Target, a carbohydrate-binding protein from a Bacillota bacterium: MFKNGVLTPDMVSQGEPVTVEYDGLLSRCGADHIYLHYGFDGWHDSRTIPMSHRPVAGYMATVVADGSEEVNFCFKDSANNWDNNSGWNWNCKIK

Starting antibody Fv: VH: QVQLVQSGAEVKKPGSSVKVSCKASGYTFTSYILHWVRQAPGQGLEWIGWIEPEYGITEYNEKFKGKATITADESTNTAYMELSSLRSEDTAVYYCARFRSRDGRAYWGQGTLVTVSS VL: DIQMTQSPSTLSASVGDRVTITCRSSQSLTSSSGSNLLEWYQQKPGKAPKLLIYKASTLLSGVPARFSGSGSGTEFTLTISSLQPDDFATYYCFQSYSPLWTFGQGTKVEVK

Predicted structure:
């Protein structure tokens, strides 16, 4: 689903890859490095990983759905600005 | 087996600094964010911040910005937390931790007591 | 930052009692997926905290059925239906809604 510059699957099976695409606020404000911050089932086992920049498609990262119910995620740049969807964040359900 | 082994207790004077270490074993150190938490005597748990060891990315509780500095050394699988300008209110047990909610396992260091007294 | 407030700070109870602990957050903990990102931890002296309940009401595998969680938004409750000797401990609520994690101040459950 596409929401506020973020494209992800609605739902994935546990252990399957989740591709997150980002062209939100940080990208539109010209950030040179964007990171995906993600975790599971309430931000547990979280990671912050660099996103790959593709000139036309924006930023992308793929993570494994190693949670039981959801993947939680938001974004940051190298200047410690966050895009957290106005506090709501983003989630992908795990079945 | 996952283990987080912390450095020993410290007694410090106000105004000084302390650096607590947390050596990780039994897992790939760079694959997980490592957290620091404190617990003052008779008080609750307070989250300080975390580090992503692979990329050196940190985030802090606003209360601890400028007070705590979290670093990691991938070559020794060791995380560090330095506290500056120590005050008596900084007396606490400091834990490093790797949280995991799904299976009930939370991997915590044994804690490091830092005592700040004049 | 999201502030978490528990009540009571200490309670005295006997084996067999029904125990209720409440937790209030300074803002809603409901995620965009509809989950309440509130957890309950148990801590015994000298030990690391142990997760009991996540997403406000879901018991972690292996946690006794006498533990239950309820609530949504800004108000949450941990209930122990019939207190056992193993349940004398300090209980913390914890919000995982924000990457800036915060704990409640704790509720110590003591033998009466």
């Amino acid at each position: 689903m596409f929401k506020n510059g973020v494209l992800t699957p609605d739902m994935v099976s546990q252990g399957e890859p989740v591709t997150v695409e980002y062209d939100g606020l940080l990208s539109r404000c010209g950030a040179d490095h964007i990171y995906l911050h993600y975790g599971f089932d309430g931000w547990h086992d979280s990671r912050t990983i660099p996103m790959s920049h593709r000139p036309v498609a924006g930023y992308m990262a793929t993570v494994v759905a190693d949670g039981s119910e959801e993947v939680n995620f938001c974004f940051k740049d190298s200047a410690n600005n966050w895009d957290n969807n106005s506090g709501w964040n983003w989630n992908c359900k795990i079945k | 087996q996952v283990q987080l082994v912390q450095s020993g207790a410290e007694v410090k004077k106000p105004g000084s600094s302390v650096k607590v270490s947390c050596k990780a074993s039994g897992y790939t150190f760079t694959s997980y964010i490592l957290h620091w938490v404190r617990q003052a005597p008779g008080q609750g748990l307070e989250w300080i911040g975390w580090i992503e060891p692979e990329y050196g990315i940190t985030e802090y509780n606003e209360k601890f910005k400028g007070k705590a500095t979290i670093t990691a050394d991938e070559s020794t699988n060791t995380a560090y937390m330095e506290l500056s300008s120590l005050r008596s209110e900084d007396t606490a047990v400091y834990y490093c931790a790797r949280f995991r909610s799904r299976d009930g396992r939370a991997y915590w260091g044994q804690g490091t007591l830092v005592t700040v007294s004049s | 930052d999201i502030q978490m407030t528990q009540s009571p700070s200490t309670l005295s109870a006997s084996v067999g009692d029904r125990v209720t602990i409440t937790c209030r957050s300074s803002q809603s903990l409901t995620s965009s997926s509809g989950s309440n990102l509130l957890e309950w931890y148990q801590q015994k002296p000298g030990k690391a905290p142990k997760l009991l309940i996540y997403k406000a009401s879901t018991l972690l595998s292996g946690v006794p059925a006498r533990f239950s969680g309820s609530g949504s938004g800004t108000e949450f409750t941990l209930t122990i239906s019939s207190l056992q000797p193993d349940d004398f401990a300090t209980y913390y609520c914890f919000q995982s809604y924000s990457p800036l994690w915060t704990f409640g101040q704790g509720t110590k459950v003591e033998v009466k």

The site centered on the target's D41–S46 loop and the strand running on through R47 and T48. Around it lay an acidic patch (D66, E69, E70) and an aromatic surface (Y35, H37, W82, W88). In the starting model, VH covered the R47 strand, VL CDR1 and CDR2 faced the glutamates, and VL CDR3 lay by W43 and its aromatic neighbors. Numbering is sequential along each chain. None of these antibodies was made or assayed, so every structure and binding effect here is a prediction. Each candidate was built on and compared with the best design so far, called the reference.

The first candidate, VL Y97F+P99I+W101Y, was predicted to be advantageous. All three mutations lay in CDR3. Without its hydroxyl, VL F97 lost a hydrogen bond to the backbone of target G87 but still rested against W88. VL I99 exchanged proline's contact with target H37 for W43 and C74 while keeping W82, and VL Y101 reached target W43, where the tryptophan had found no steady partner. Better enclosure of W43 may have outweighed some lost VH contacts, although no single mutation could be credited. This became the reference.

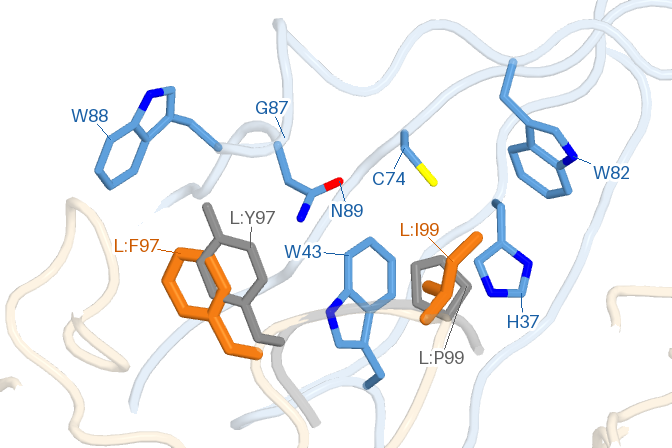
VL Y97F+P99I near target H37, W43, W82 and W88, with old side chains in gray, new ones in orange and target residues in blue. Dashes in these pictures mark polar contacts in a single prediction; only those that persist from model to model count as bonds in the text.

With VL L60Q+S96T, the modelled interaction got stronger. VL position 60, in CDR2, had no lasting target contact as either residue. In CDR3, VL T96 stayed against target G42 but lacked serine's hydrogen bond to that backbone, and a salt bridge from VH R98 to target D45 also disappeared. The contacts did not explain the gain. Both mutations were carried forward.

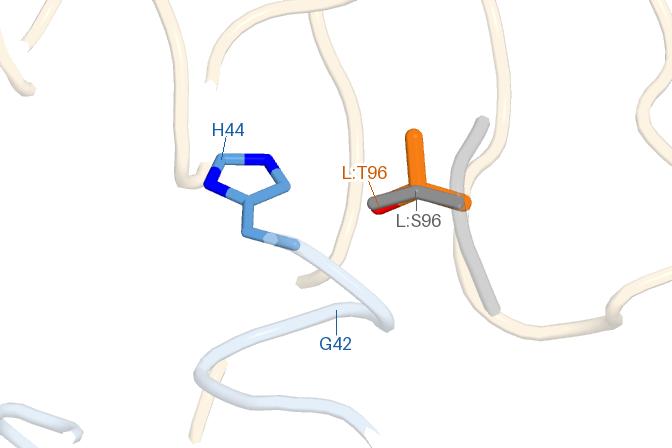
VL S96T beside target G42 and H44.

VL S32P+L37E was strongly disfavored by the calculation. In the reference, these CDR1 residues supplied a hydrogen bond to target N91 and a nonpolar contact with G42, respectively. The candidate could not be placed reliably, so any explanation was an inference. Proline removed a hydroxyl and may have distorted the loop, while glutamate would have brought negative charge near target D41 and E70.

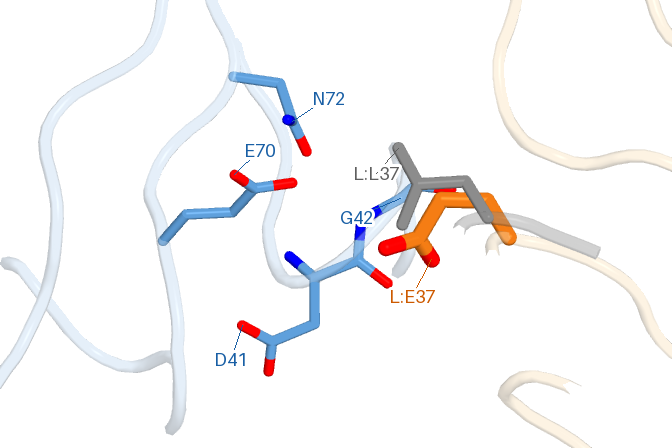
VL L37E with target D41, G42, E70 and N72.

VL F97K was predicted to be very damaging. The phenylalanine had leaned on target W88 while its backbone hydrogen-bonded to W43 and N89, and with lysine no trustworthy binding mode emerged. Since both tyrosine and phenylalanine had been accommodated, this single mutation suggested that an aromatic ring helped hold CDR3 in place, a job poorly suited to a flexible, charged chain.

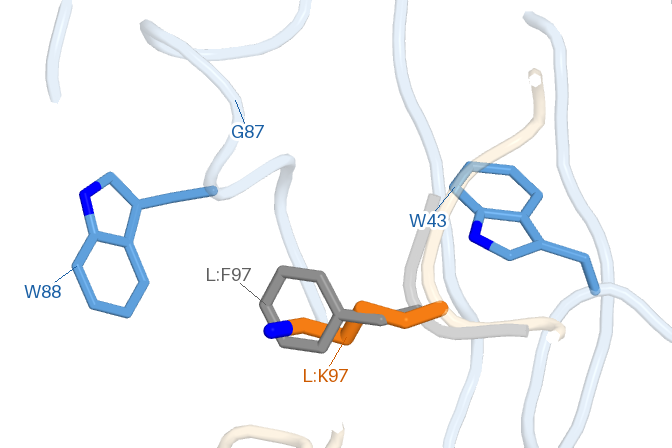
VL F97K with target W43, G87 and W88.

For VH Y32K+R100S, the predicted effect was strongly negative. VH Y32 in CDR1 had only grazed target D45, whereas VH R100 in CDR3 had lain against H44. The new complex was too uncertain to read contacts from. Losing arginine's long side chain beside the central loop was a plausible cause, but its effect could not be separated from that of the lysine.

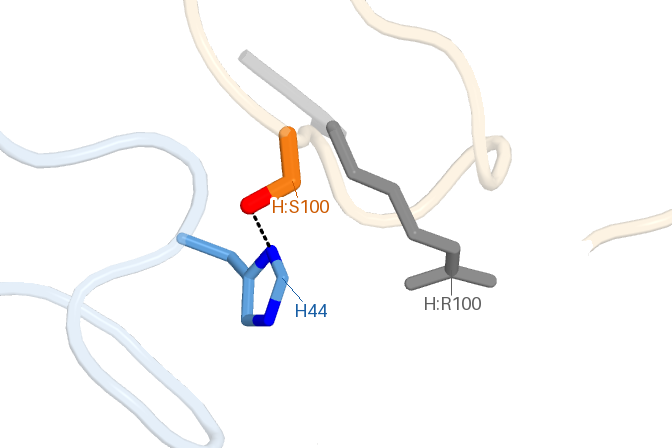
VH R100S next to target H44.

VH I57L with VL S33R+F97Y gave much lower predicted affinity. VH I57 had fitted against target T48 and K76, and VL S33 against K93, but the candidate had no dependable orientation. Arginine may have been crowded or repelled beside target K93, and leucine's different branching may have fitted poorly. VL F97Y restored a residue the starting complex had accommodated, which made it a less obvious suspect.

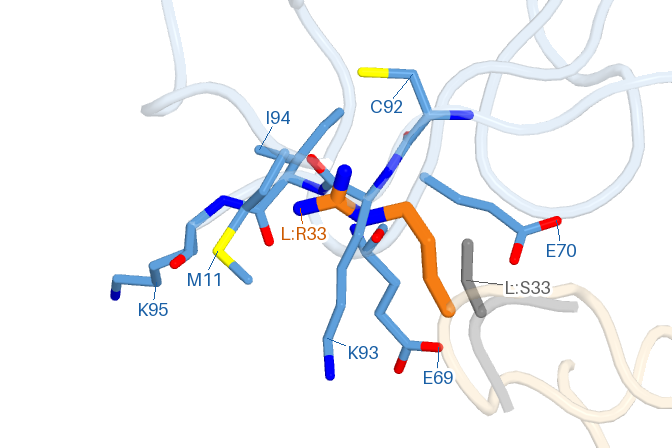
VL S33R, laid onto the reference pose, near target E69, E70, C92 and K93.

VL K55R was favored by the calculation. Lysine at this CDR2 position had formed a salt bridge with target E69. Arginine kept that bridge and added one to D41, probably because its broad guanidinium group could span neighboring carboxylates. The charge was unchanged, which pointed to reach and geometry as the benefit. This candidate became the reference.

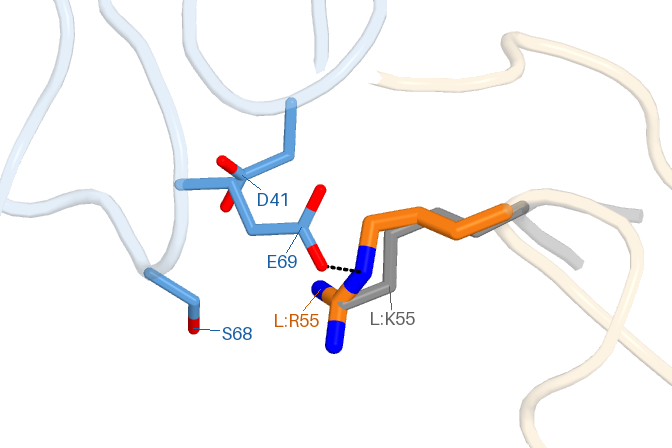
VL K55R with target D41, S68 and E69.

With VL T30L, the modelled interaction got weaker. The CDR1 threonine had made no steady target contact, and leucine merely brushed W88. Across the interface, VH CDR1 gained contacts, but VH E52 lost its hydrogen bonds to target T48 and VH E54 its salt bridge to R47. The extra hydrophobic bulk seemed to gain little locally while shifting the fit elsewhere.

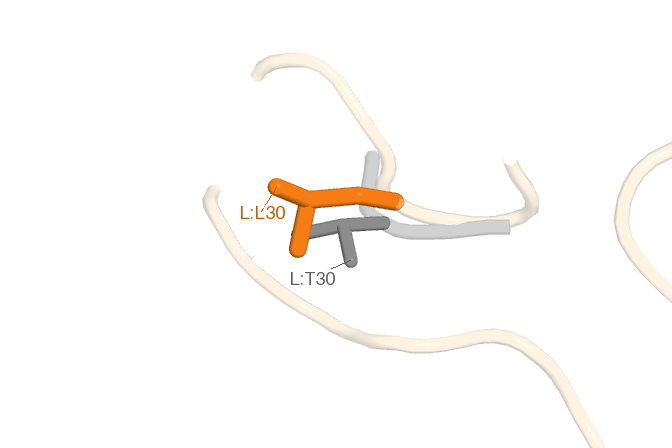
VL T30L, with no target residue close enough to be drawn.

VH E54I with VL R55Y was predicted to be highly damaging. VH I54 lost the salt bridge to target R47 and found nothing in its place. VL Y55 still touched target D41 and E69 and hydrogen-bonded to D41, but a neutral ring could not reproduce arginine's salt bridges. VH R102 also lost its bridge to target D45. Removing complementary charges on both sides of the site was the likely cost.

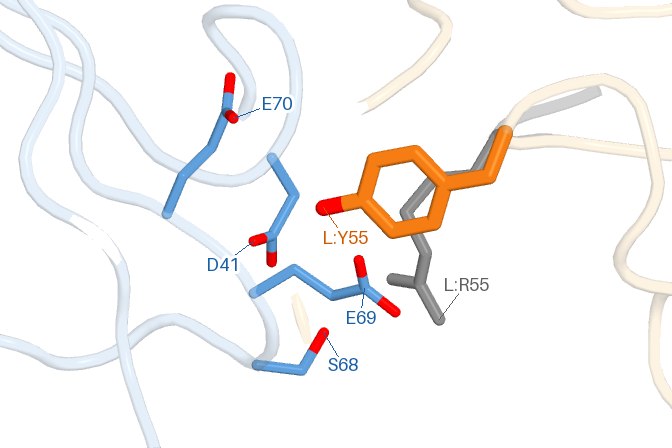
VL R55Y with target D41, S68, E69 and E70.

For VH Y55S+S101R with VL S35K, predicted affinity was far lower. VL S35 had hydrogen-bonded to target E69 and E70, while the two VH residues had made only glancing contacts. The antibody now adopted a different pose, with VH R101 against target C29 and bridged to D77, VL K35 paired with target D32, and VH S55 skimming target N4. These new salt bridges belonged to another arrangement and apparently did not make up for leaving the original one.

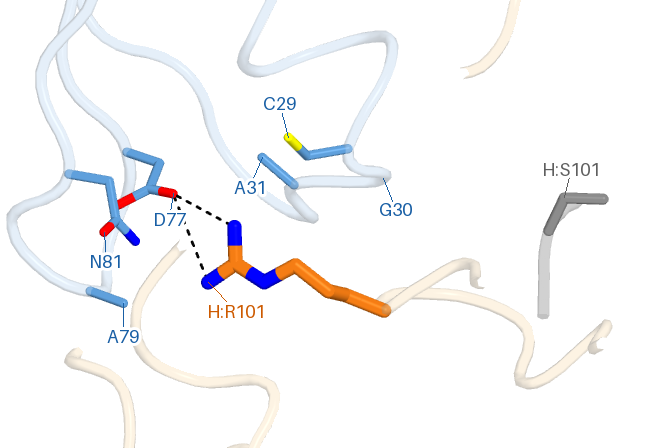
VH S101R, with the reference antibody laid onto the new pose, near target C29, G30, A31 and D77.

VH I33L with VL S33G+S35G was predicted to be tolerated, with essentially no change. VH L33 met target S46 as isoleucine had. VL G33 retained only faint contacts around target E70 and K93, and VL G35 used its backbone to hydrogen-bond to E70. The serine side chains therefore looked dispensable in this combination, but the reference stayed as it was.

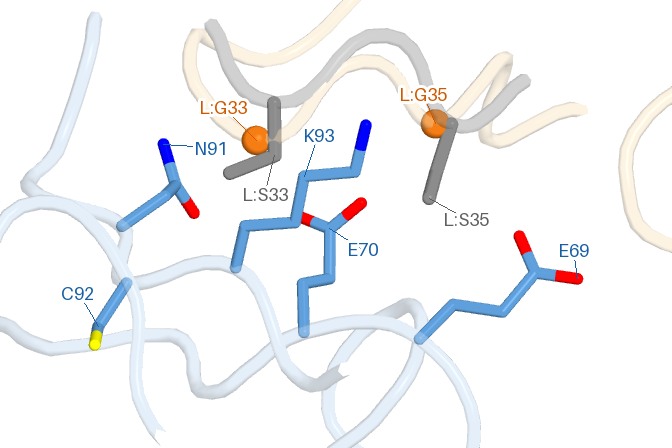
VL S33G+S35G near target E69, E70, N91 and K93.

The predicted effect of VH I57S with VL R55G was negative. VH I57 had nestled against target T48 and K76, whereas serine scarcely reached K76. VL G55 gave up the salt bridges to target D41 and E69 and had no steady contact left. Both mutations shortened side chains that had reached the target, so either could have contributed.

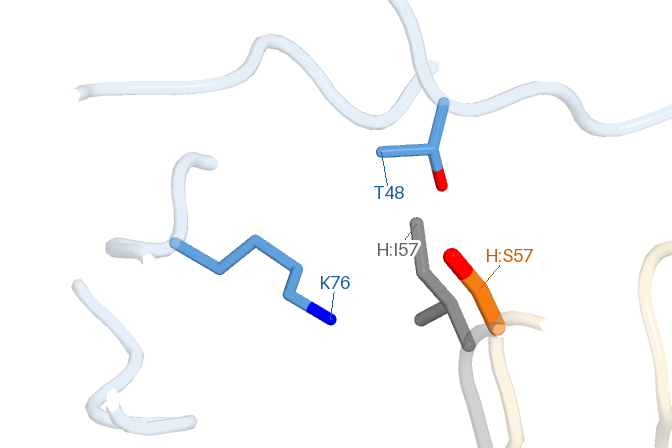
VH I57S beside target T48 and K76.

VL I99P raised the predicted affinity. Restoring the starting proline kept contact with target H37 and W43 and gave up W82. Elsewhere a few contacts were lost, but VH S31 and E52 gained interactions with target R47, and VH Y55 met target Y35. Proline's rigidity may have shaped VL CDR3 so that both chains seated better. The result also suggested that isoleucine had been a passenger in the first candidate, although the background had since changed. The reversion was carried forward.

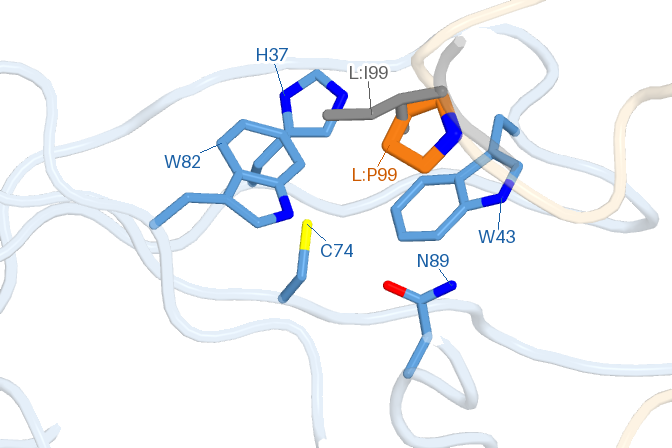
VL I99P among target H37, W43, C74, W82 and N89.

VL L38V+P99I was disfavored by the calculation. VL position 38, in CDR1, had no steady target contact before or after. VL I99 touched target W82 instead of H37, and VH Y55 and I57 both lost contact with target Y35. This agreed with a preference for proline, though an indirect effect of the valine could not be excluded.

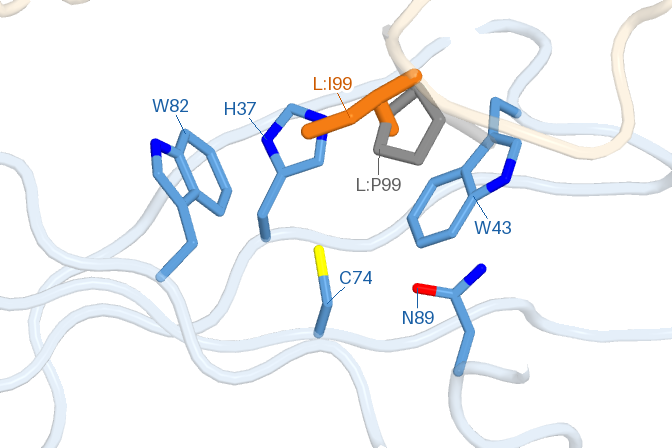
VL P99I with target H37, W43, C74, W82 and N89.

VH S31G was neutral in the calculation. This CDR1 residue hydrogen-bonded to target R47 through its backbone, and glycine did the same, so the hydroxyl appeared to add little. The reference kept its serine.

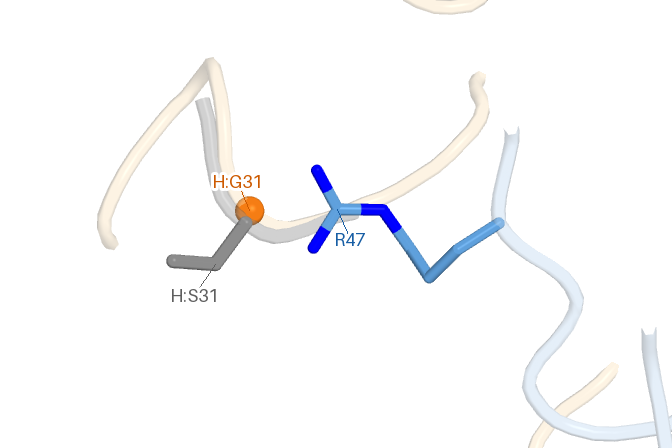
VH S31G beside target R47.

With VH Y32H and VL T30L+P99I, the modelled interaction got much weaker. VH H32 gained a hydrogen bond to target D45, VL L30 only skimmed W88 as threonine had, and VL I99 again traded target H37 for W82. Meanwhile VH E52 lost its salt bridge to target R47 and its hydrogen bond to the T48 backbone, and VH T30 also let go of R47. Both VL mutations had appeared in disfavored candidates, and the new contacts seemingly could not offset a looser hold on that strand.

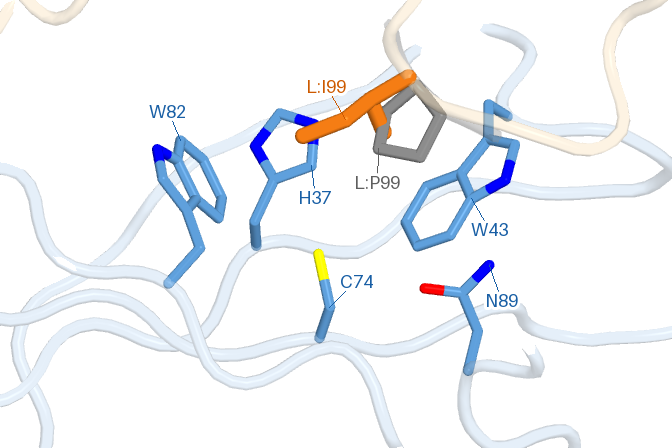
VL P99I surrounded by target H37, W43, C74, W82 and N89.

The best design overall was the reference left by the VL I99P reversion. It carried VL K55R+L60Q+S96T+Y97F+W101Y with VH unchanged, its interface was modelled with confidence, and its predicted binding was far better than that of the start.

Its sequence: VH: QVQLVQSGAEVKKPGSSVKVSCKASGYTFTSYILHWVRQAPGQGLEWIGWIEPEYGITEYNEKFKGKATITADESTNTAYMELSSLRSEDTAVYYCARFRSRDGRAYWGQGTLVTVSS VL: DIQMTQSPSTLSASVGDRVTITCRSSQSLTSSSGSNLLEWYQQKPGKAPKLLIYRASTLQSGVPARFSGSGSGTEFTLTISSLQPDDFATYYCFQTFSPLYTFGQGTKVEVK

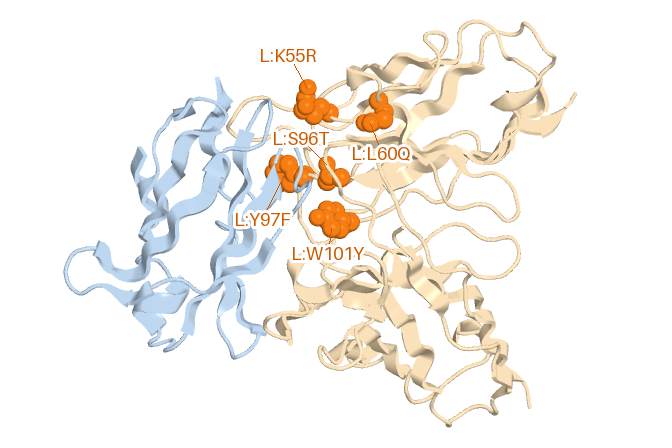
The whole final complex, with the target in pale blue, the antibody in pale orange and side chains that differ from the start as orange spheres.

Taken together, the predictions favored a binder that met the target's aromatic surface with rings and its charged patches with opposite charges. In VL CDR3, that meant an aromatic residue at 97 against target W88 and proline at 99 against H37 and W43. VL T96 and Y101 also lined the target's G42–W43 segment, although neither was tested alone. At VL 55, arginine was preferred to lysine beside target D41 and E69, with the E69 bridge persisting in the final model. On the VH side, E52 and E54 paired with target R47, R100 and R102 lay along H44 and D45, and W50, Y55 and I57 supplied hydrophobic bulk against target H37, W82 and Y35.

The calculations tolerated glycine at VH 31 and VL 33 and 35, where contacts were light or could run through the backbone. They disfavored lysine at VL 97 and leucine at VL 30, along with combinations that removed salt bridges, shortened VH I57 or R100, or put long charged side chains into VL CDR1, even positive ones near the target's acidic patch.